Engineer: A valine flanked by two aspartates sits in a loop of our target, a CBS domain-containing protein from Myxococcaceae.

The target sequence is: MKVEEIMSENPVTCLVDTGIEQAARWMVECDCGALPIIDVDNRPIGVITDRDITCRIVAKGKDPSMSNVRDAMSAPAATVYRDTTLEDCLELMEQNQVRRMVVLDDDGTVCGMVAQADLVKQLSAEETSELMQELSVDTAAPSQVH

The starting antibody Fv is: VH: QVQLKQSDAELVKPGASVKISCKASGYSFTNQFMHWVKQKPEQGLDWIGYIFPARGTTKYNEKFKDKVTLTADKSSSTASMHLNSLTSEDSAVYFCKRRYPHGFYWGQGTTLTVSS VL: DILMTQSHKFMSTSVGDRVSITCKASQDLFGVLAWYQQKPGRSPKVLIYSGSNRHTGVPDRFTGSGSGTDFTLTISNVQSEDLTDYFCQQYVGVPITFGVGTKLELK

The two are predicted to dock like this:
């Protein structure tokens, strides 16, 4: 299974000078916790998350109306391609210590966002299905341990 | 080979309009931004704007938004820049430029001379 | 707007020397900067993209370095064909902005 099958397609994106309040409103409107930050050619620079706004703007006593995404974002962006497998994507998230990845089209432009929670939910469903299949094959004796 | 070929030099009178074209070859025209840049002698470069041909979306430098209209024709892989109400301040070399994975490519430039 | 400053409009050098051209941005570029060479009557030629990545076909003597707001193009073993104009460009935000250029001249 590939990232493109579970990713959030065509995310709202920011430039580095997008206002913090505007980014927060887009997160609410899109029901998402992260937005990619792009250069002028729709290529990734970084990511801004609701946690970044909380921890790096609000908790620091900065005025959100006077702050831009550049003041709180994480850069460089951690990225995968749309044809990356879920397992490989999860491994890259662990290696990069991130819970979200920007998904790139073949030409290196942003086409999606993917969250660790969605990967884990999908992989857990697959592992459960595989376990039930193994139990069905060996129906005579439960040799399986969880 | 990536190539950007621009239309020939233009000599026009003040008040006229002109269309400068940029034909792309050697890679996908549709899914890449096409940028336009103005260069006057003894002056720096000014970014005019871009067009994204796949969606027809444009972004203009505020300095040029009332002067310039950008278009793209996917069937001919050609981007065009229309300049209106020409004055001597519009006399310059105009470039199209395009990002490609791992690089940037520029057209050869189109010299526009606005003279009475 | 992000202001791009090249502090030297002219620099004198000799063939075989090492020269460094600097570019300073008014805001962090996150490495999203290109260096161009432009010969008279020609279109700009990209040398470096993303701050330090050499474009295909660019000789090894051209090196891009720096981060944040401060970037440097270094030309080692200057050749006679290198005696021309160099400028930087940020492409992190709109409007895209350019340095005014540095002309490299024979001493």
């Amino acid at each position: 299974m590939k990232v493109e099958e579970i990713m959030s397609e065509n995310p709202v994106t920011c430039l580095v000078d997008t206002g913090i309040e505007q980014a927060a409103r887009w997160m609410v409107e899109c029901d998402c916790g992260a937005l990619p930050i792009i250069d002028v050619d729709n290529r990734p620079i970084g990511v801004i998350t609701d946690r970044d706004i909380t921890c790096r703007i609000v908790a620091k006593g900065k005025d959100p109306s006077m702050s831009n995404v550049r003041d709180a974002m994480s850069a460089p962006a951690a990225t995968v391609y749309r044809d990356t497998t879920l397992e490989d994507c999860l491994e890259l998230m662990e290696q990069n210590q991130v819970r979200r990845m920007v998904v790139l089209d073949d030409d290196g432009t942003v086409c999606g966002m993917v969250a660790q929670a969605d990967l884990v939910k999908q992989l857990s469903a697959e592992e459960t299905s595989e376990l039930m299949q193994e139990l069905s094959v060996d129906t005579a004796a439960p040799s399986q341990v969880h | 080979q990536v190539q950007l070929k621009q239309s020939d030099a233009e000599l026009v009178k003040p008040g006229a309009s002109v269309k400068i074209s940029c034909k792309a070859s050697g890679y996908s025209f549709t899914n890449q931004f096409m940028h336009w840049v103005k260069q006057k002698p003894e002056q720096g470069l000014d970014w005019i704007g871009y067009i994204f041909p796949a969606r027809g979306t444009t972004k203009y430098n505020e300095k040029f938004k009332d002067k310039v209209t950008l278009t793209a024709d996917k069937s001919s892989s050609t981007a065009s820049m229309h300049l209106n109400s020409l004055t001597s301040e519009d006399s310059a070399v105009y470039f199209c430029k395009r990002r490609y994975p791992h690089g940037f490519y520029w057209g050869q430039g189109t010299t526009l001379t606005v003279s009475s | 707007d992000i202001l791009m400053t090249q502090s030297h409009k002219f620099m004198s050098t000799s063939v075989g020397d090492r020269v460094s051209i600097t570019c300073k941005a008014s805001q962090d570029l996150f490495g999203v900067l290109a260096w161009y060479q432009q010969k008279p009557g020609r279109s700009p030629k990209v040398l470096i993209y993303s701050g330090s990545n050499r474009h295909t076909g660019v000789p090894d003597r051209f090196t891009g370095s720096g981060s944040g707001t401060d970037f440097t193009l270094t030309i080692s073993n200057v050749q006679s064909e290198d005696l021309t104009d160099y400028f930087c460009q940020q492409y992190v935000g709109v409007p895209i902005t350019f340095g005014v250029g540095t002309k490299l001249e024979l001493k």

Analyst: That loop includes Asp39, Val40 and Asp41, with numbering sequential along each chain, heavy and light included. All structures and binding effects here are computed, not measured, and may be mistaken.

Engineer: Light Tyr91 hydrogen-bonds to target Val40, backbone to backbone. Does Y91R diminish binding?

Analyst: Yes, predicted binding is diminished, with no reliable docking. Arginine can make the same backbone bond, so its long, charged side chain probably fits poorly.

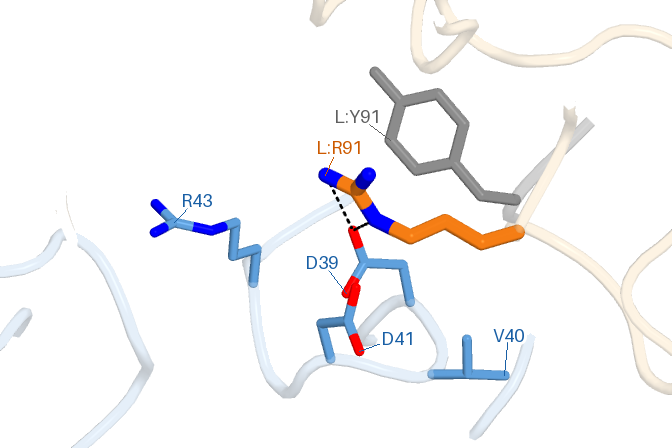
Light Y91R near target Asp39, Val40, Asp41 and Arg43, with the old side chain gray, the new orange and the target blue. The close-ups each come from a single predicted structure, whose polar contacts are dashed; only those that persist from model to model count as bonds in the text.

Engineer: Light Val32 rests on target Ile45, and light Val94 on Val40. Which way does V32F/V94G move binding?

Analyst: Downward in the prediction, and the pose is uncertain. Phenylalanine may crowd the interface, or glycine may sacrifice a hydrophobic contact.

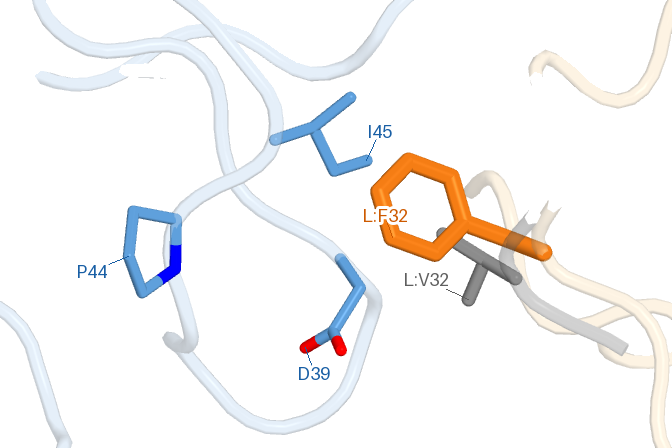
Light V32F, overlaid on the earlier pose, near target Asp39, Pro44 and Ile45.

Engineer: Heavy Phe104 grazes target Asp41. Does the antibody bind better with F104R?

Analyst: No, it is predicted to bind worse, without a settled pose. Despite the nearby acid, a positive charge apparently cannot replace this ring.

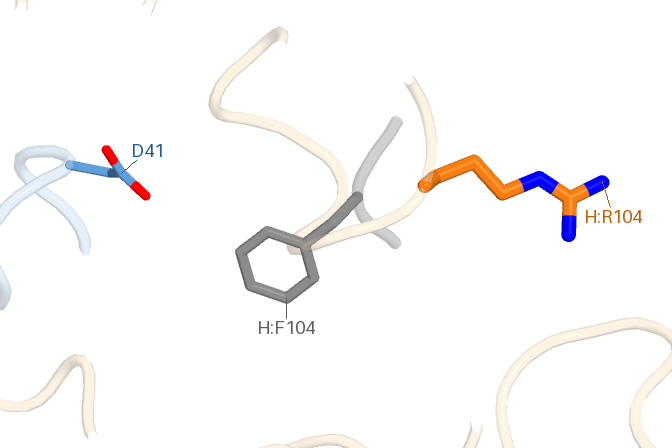
Heavy F104R, overlaid on the earlier pose, near target Asp41.

Engineer: Heavy Asn31 just reaches target Asp107. Is binding diminished with N31F?

Analyst: Yes, the modelled binding weakens and placement is unclear. A hydrophobic ring may be a poor neighbor for a carboxylate.

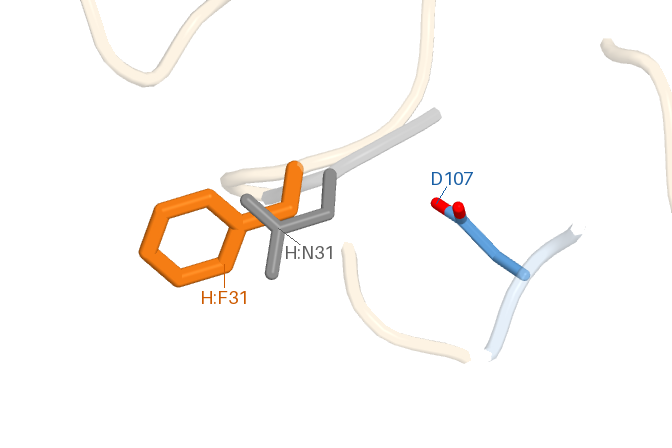
Heavy N31F near target Asp107.

Engineer: Light V94N changes the valine lying against target Val40. In which direction does binding go?

Analyst: Predicted binding deteriorates, and no dependable complex emerges. A polar amide probably suits this hydrophobic contact less well.

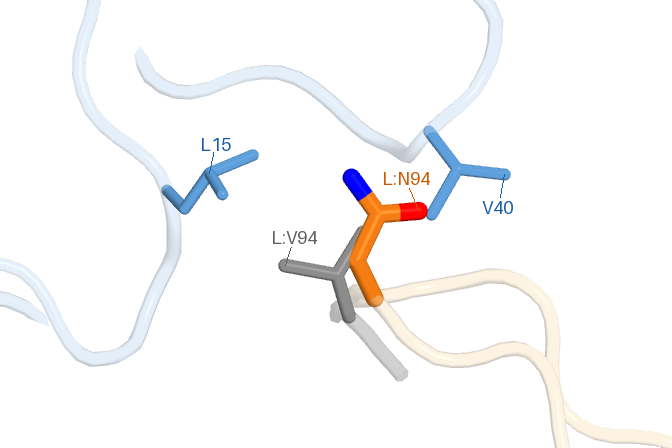
Light V94N near target Leu15 and Val40.

Engineer: Back at heavy Phe104, which brushes target Asp41, is binding better with F104P?

Analyst: No, the prediction is worse, with uncertain docking. So faint a contact explains neither substitution; the phenylalanine may instead support its own loop.

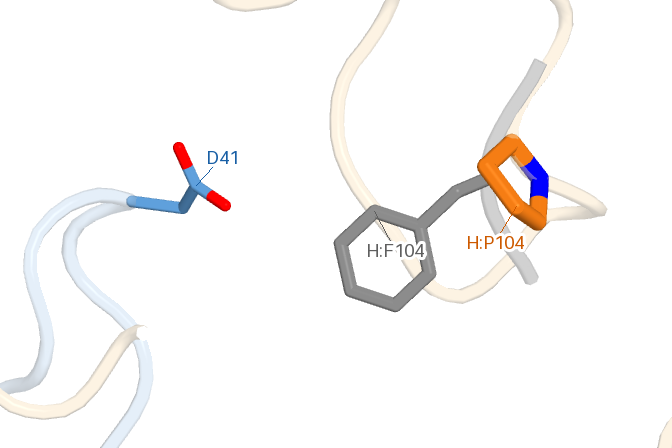
Heavy F104P, overlaid on the earlier pose, near target Asp41.

Engineer: Heavy His102 has no consistent target contact. Does H102D diminish binding?

Analyst: No, predicted binding is enhanced, and this becomes the incumbent. Asp102 makes no consistent contact either, but heavy Gln32 gains a hydrogen bond to target Asp107, while heavy Arg99 loses its salt bridge to Asp39. The benefit seems indirect, perhaps from a shifted loop.

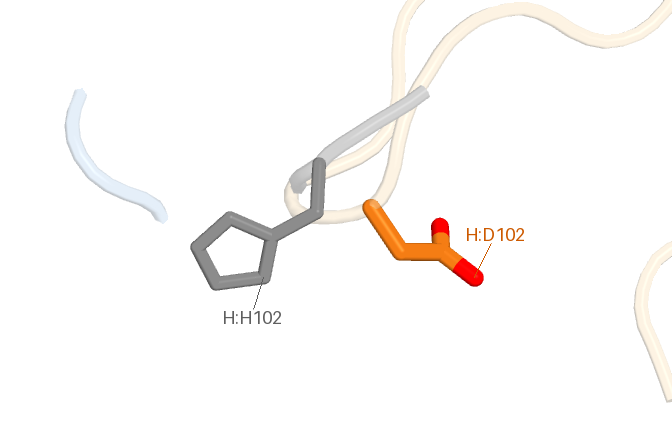
Heavy H102D, with no target residue close enough to draw.

Engineer: Light Phe30 covers target Val16, Ile45, Arg70 and Met73. Light Tyr91 now leans on Asp39 besides bonding to Val40. Which way does F30I/Y91E take binding?

Analyst: Sharply downward in the prediction, leaving no trustworthy pose. Isoleucine may cover too little of the patch, or glutamate may repel Asp39.

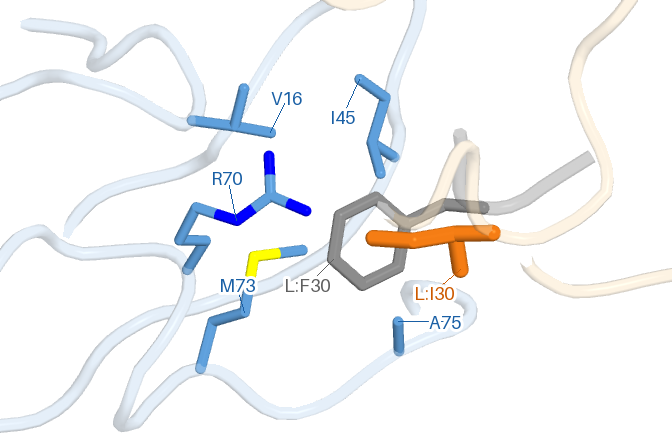
Light F30I, overlaid on the earlier pose, near target Val16, Ile45, Arg70, Met73 and Ala75.

Engineer: Next is heavy H35Q/P101I with light V92L/V94S. His35 hydrogen-bonds to target Asp41, Pro101 touches Asp107, Val92 meets Val16 and Ile45, and Val94 meets Val40. Is binding better?

Analyst: No, it is predicted to be far worse, with docking unresolved. Losing the histidine's bond or making position 94 polar could contribute, but no single mutation can be blamed.

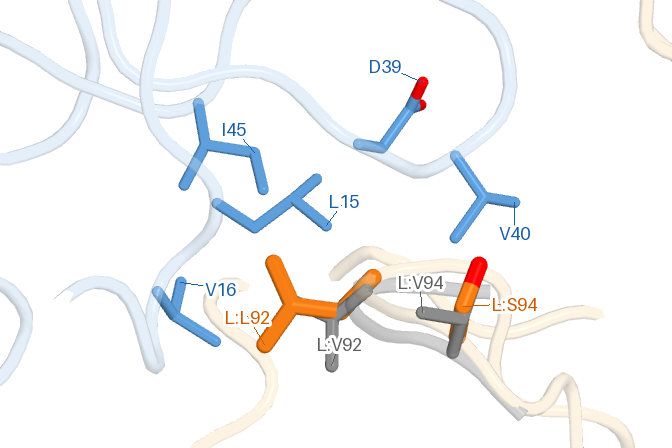
Light V92L/V94S, overlaid on the earlier pose, near target Leu15, Val16, Asp39, Val40 and Ile45.

Engineer: Consider heavy N31G/R99Q with light Y91F/V92I. Asn31 skims target Asp107, Arg99 lies against Asp41 and the like-charged Arg43, Tyr91 contacts Asp39 and Val40, and Val92 contacts Val16 and Ile45. Is binding diminished?

Analyst: Yes, greatly, in the prediction, and the pose is unreliable. Glutamine removes possible repulsion from Arg43, but also a positive charge beside the acidic loop. The other mutations obscure the cause.

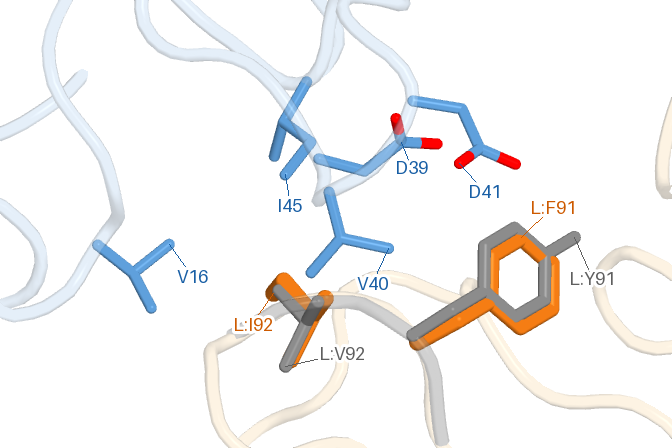
Light Y91F/V92I near target Val16, Asp39, Val40, Asp41 and Ile45.

Engineer: Light Y91G/G93D replaces that tyrosine at target Asp39 and Val40, plus a glycine that grazes Val40. Which way does binding move?

Analyst: Strongly upward in the prediction, making this mutant the incumbent. Gly91 keeps the backbone bond, and Asp93 rests on target Val16 and Asp17 despite sharing the latter's charge. Heavy His35 gains a bond to the Val40 backbone, and heavy Tyr27 reaches Asp107. Light Gln27 and Asp28 lose contacts with Arg70, and light Phe30 leaves Val16. Removing the tyrosine may let the target loop settle deeper, though neither mutation is tested alone.

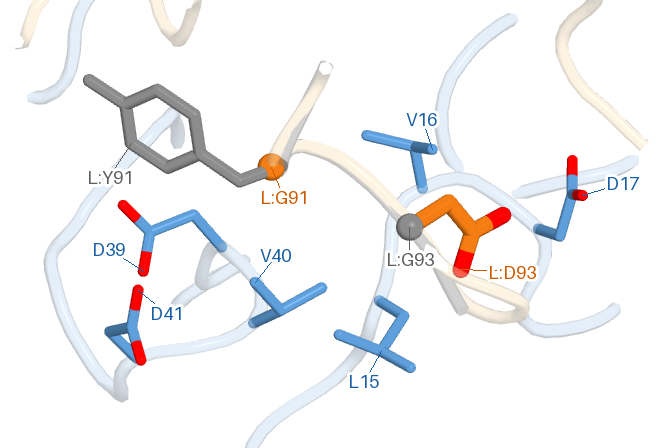
Light Y91G/G93D near target Leu15, Val16, Asp17, Asp39, Val40 and Asp41.

Engineer: Heavy His35 now hydrogen-bonds to target Val40 and Asp41, and light Val32 touches Asp39. Does heavy H35K with light V32Y bind better?

Analyst: No, the computed result is much worse, without a convincing pose. Lysine may miss the histidine's bonding geometry, or tyrosine may be too bulky.

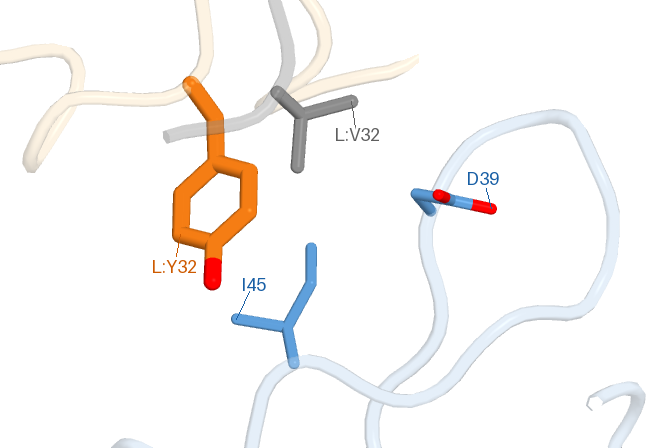
Light V32Y, overlaid on the earlier pose, near target Asp39 and Ile45.

Engineer: Heavy H35R alone replaces that histidine at target Val40 and Asp41. Is binding diminished?

Analyst: Yes, predicted binding falls steeply and placement becomes doubtful. Histidine's compact shape probably matters more here than a charge complementary to Asp41.

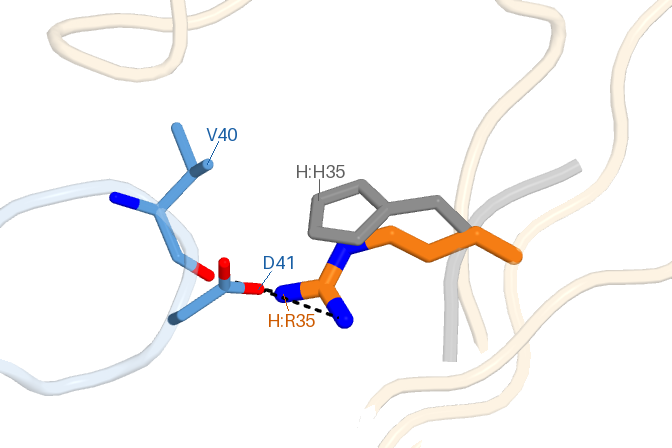
Heavy H35R near target Val40 and Asp41.

Engineer: Heavy Phe52 lightly contacts target Asn42. What direction does F52W give?

Analyst: Upward: modelled binding improves, and this is the new incumbent. Trp52 still only brushes Asn42, while heavy Arg55 gains a hydrogen bond to target Asn10 and heavy Tyr27 leaves Asp107. The larger ring may reposition its neighbors; its own contact explains little.

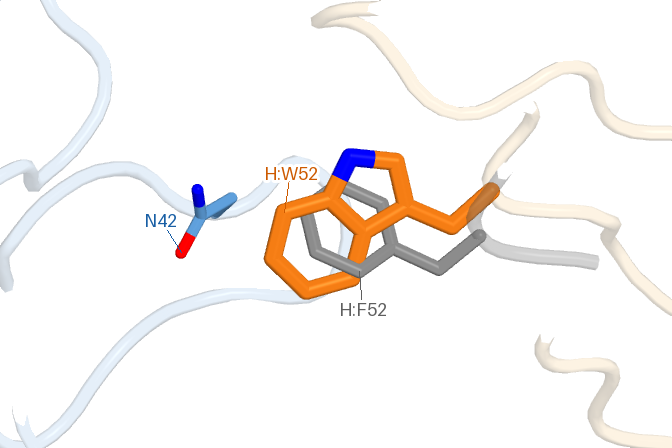
Heavy F52W near target Asn42.

Engineer: Light Val32 sits against target Asp39, and light Gly91 bonds to the Val40 backbone. Is binding better with V32A/G91A?

Analyst: No, far worse in the prediction, with no secure docking. Even a methyl at 91 might crowd the loop, or shrinking 32 might leave a gap.

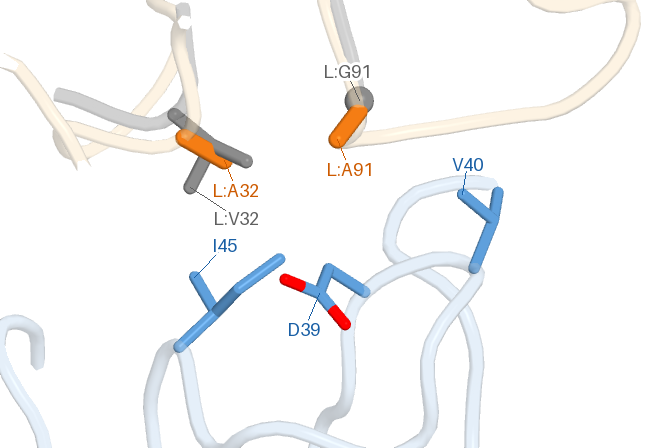
Light V32A/G91A near target Asp39, Val40 and Ile45.

Engineer: Now heavy F33P/R55K with light F30Y/V92A. Phe33 spans target Val40, Asp41 and Asn42, Arg55 bonds to Asn10, Phe30 covers Ile45, Met73 and Ala75, and Val92 touches Val16. Is binding diminished?

Analyst: No, predicted binding is enhanced, and this mutant takes over as incumbent. Pro33 keeps the Asp41 contact, Lys55 grazes Pro11 and Thr13, and Tyr30 covers Val16, Ile45 and Met73. Ala92 lightly touches Val16, Ile38, Asp39, Val40 and Ile45. Heavy Gln32 reaches target Thr109, heavy Trp52 reaches Ile38, and light Val32 regains Ile45. Smaller residues at 33 and 92 may allow a closer fit, but the credit belongs to the set.

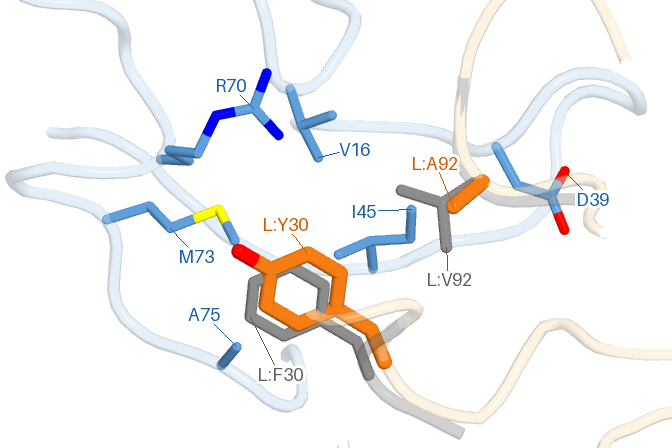
Light F30Y/V92A near target Val16, Asp39, Ile45, Arg70, Met73 and Ala75.

Engineer: Light Val94 now rests on target Leu15. Which way does V94L move binding?

Analyst: Neither way: predicted binding is about the same, so the incumbent stays. Leu94 touches both Leu15 and Val40, suggesting that either aliphatic side chain serves.

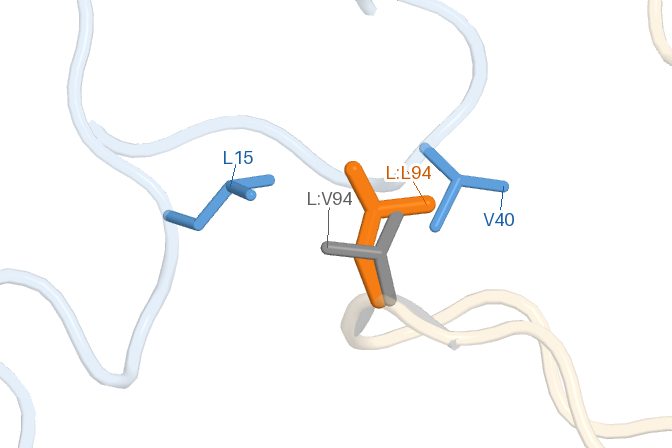
Light V94L near target Leu15 and Val40.

Engineer: Which design is best overall?

Analyst: The one carrying heavy F33P/F52W/R55K/H102D and light F30Y/Y91G/V92A/G93D. It is predicted to bind far better than the start, with a confidently modelled interface.

Its sequence is: VH: QVQLKQSDAELVKPGASVKISCKASGYSFTNQPMHWVKQKPEQGLDWIGYIWPAKGTTKYNEKFKDKVTLTADKSSSTASMHLNSLTSEDSAVYFCKRRYPDGFYWGQGTTLTVSS VL: DILMTQSHKFMSTSVGDRVSITCKASQDLYGVLAWYQQKPGRSPKVLIYSGSNRHTGVPDRFTGSGSGTDFTLTISNVQSEDLTDYFCQQGADVPITFGVGTKLELK

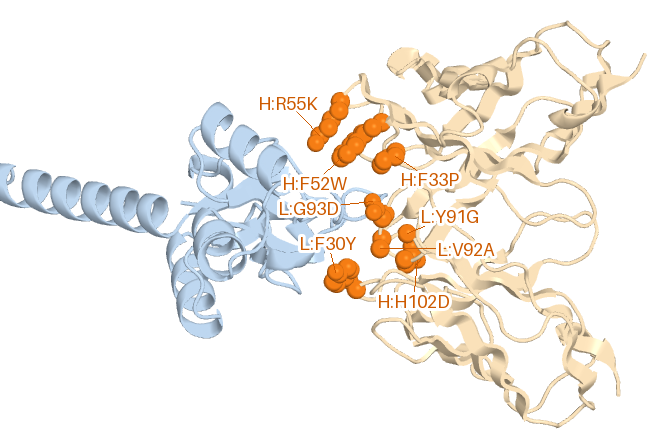
The final complex, with the target pale blue, the binder pale orange and side chains that differ from the start as orange spheres.

Engineer: What does this target want from a binder?

Analyst: The predictions favor a close fit around target Val40 and Asp41. Heavy His35 hydrogen-bonds to both, light Gly91 bonds to the Val40 backbone, and light Ile96, heavy Pro33 and heavy Arg99 enclose the pair. Small residues at light 91 and 92 appear to suit that fit.

Nearby, they favor an aromatic at light 30 over target Val16, Ile45 and Met73, valine at light 32, valine or leucine at light 94 against Leu15, and tryptophan at heavy 52 against Ile38 and Asn42. Polar contacts secure the edges: heavy Gln32 bonds to target Asp107, while light Gln27 bonds to Arg70 and light Asp93 forms a salt bridge with it. Aspartate at heavy 102 helps, apparently indirectly.

The predictions argue against replacing heavy His35 or Phe104, making light 94 polar, or adding bulk at heavy 31 and possibly light 32. Avoid adding arginine simply because the loop is acidic: at light 91, heavy 35 and heavy 104, it lowers predicted binding.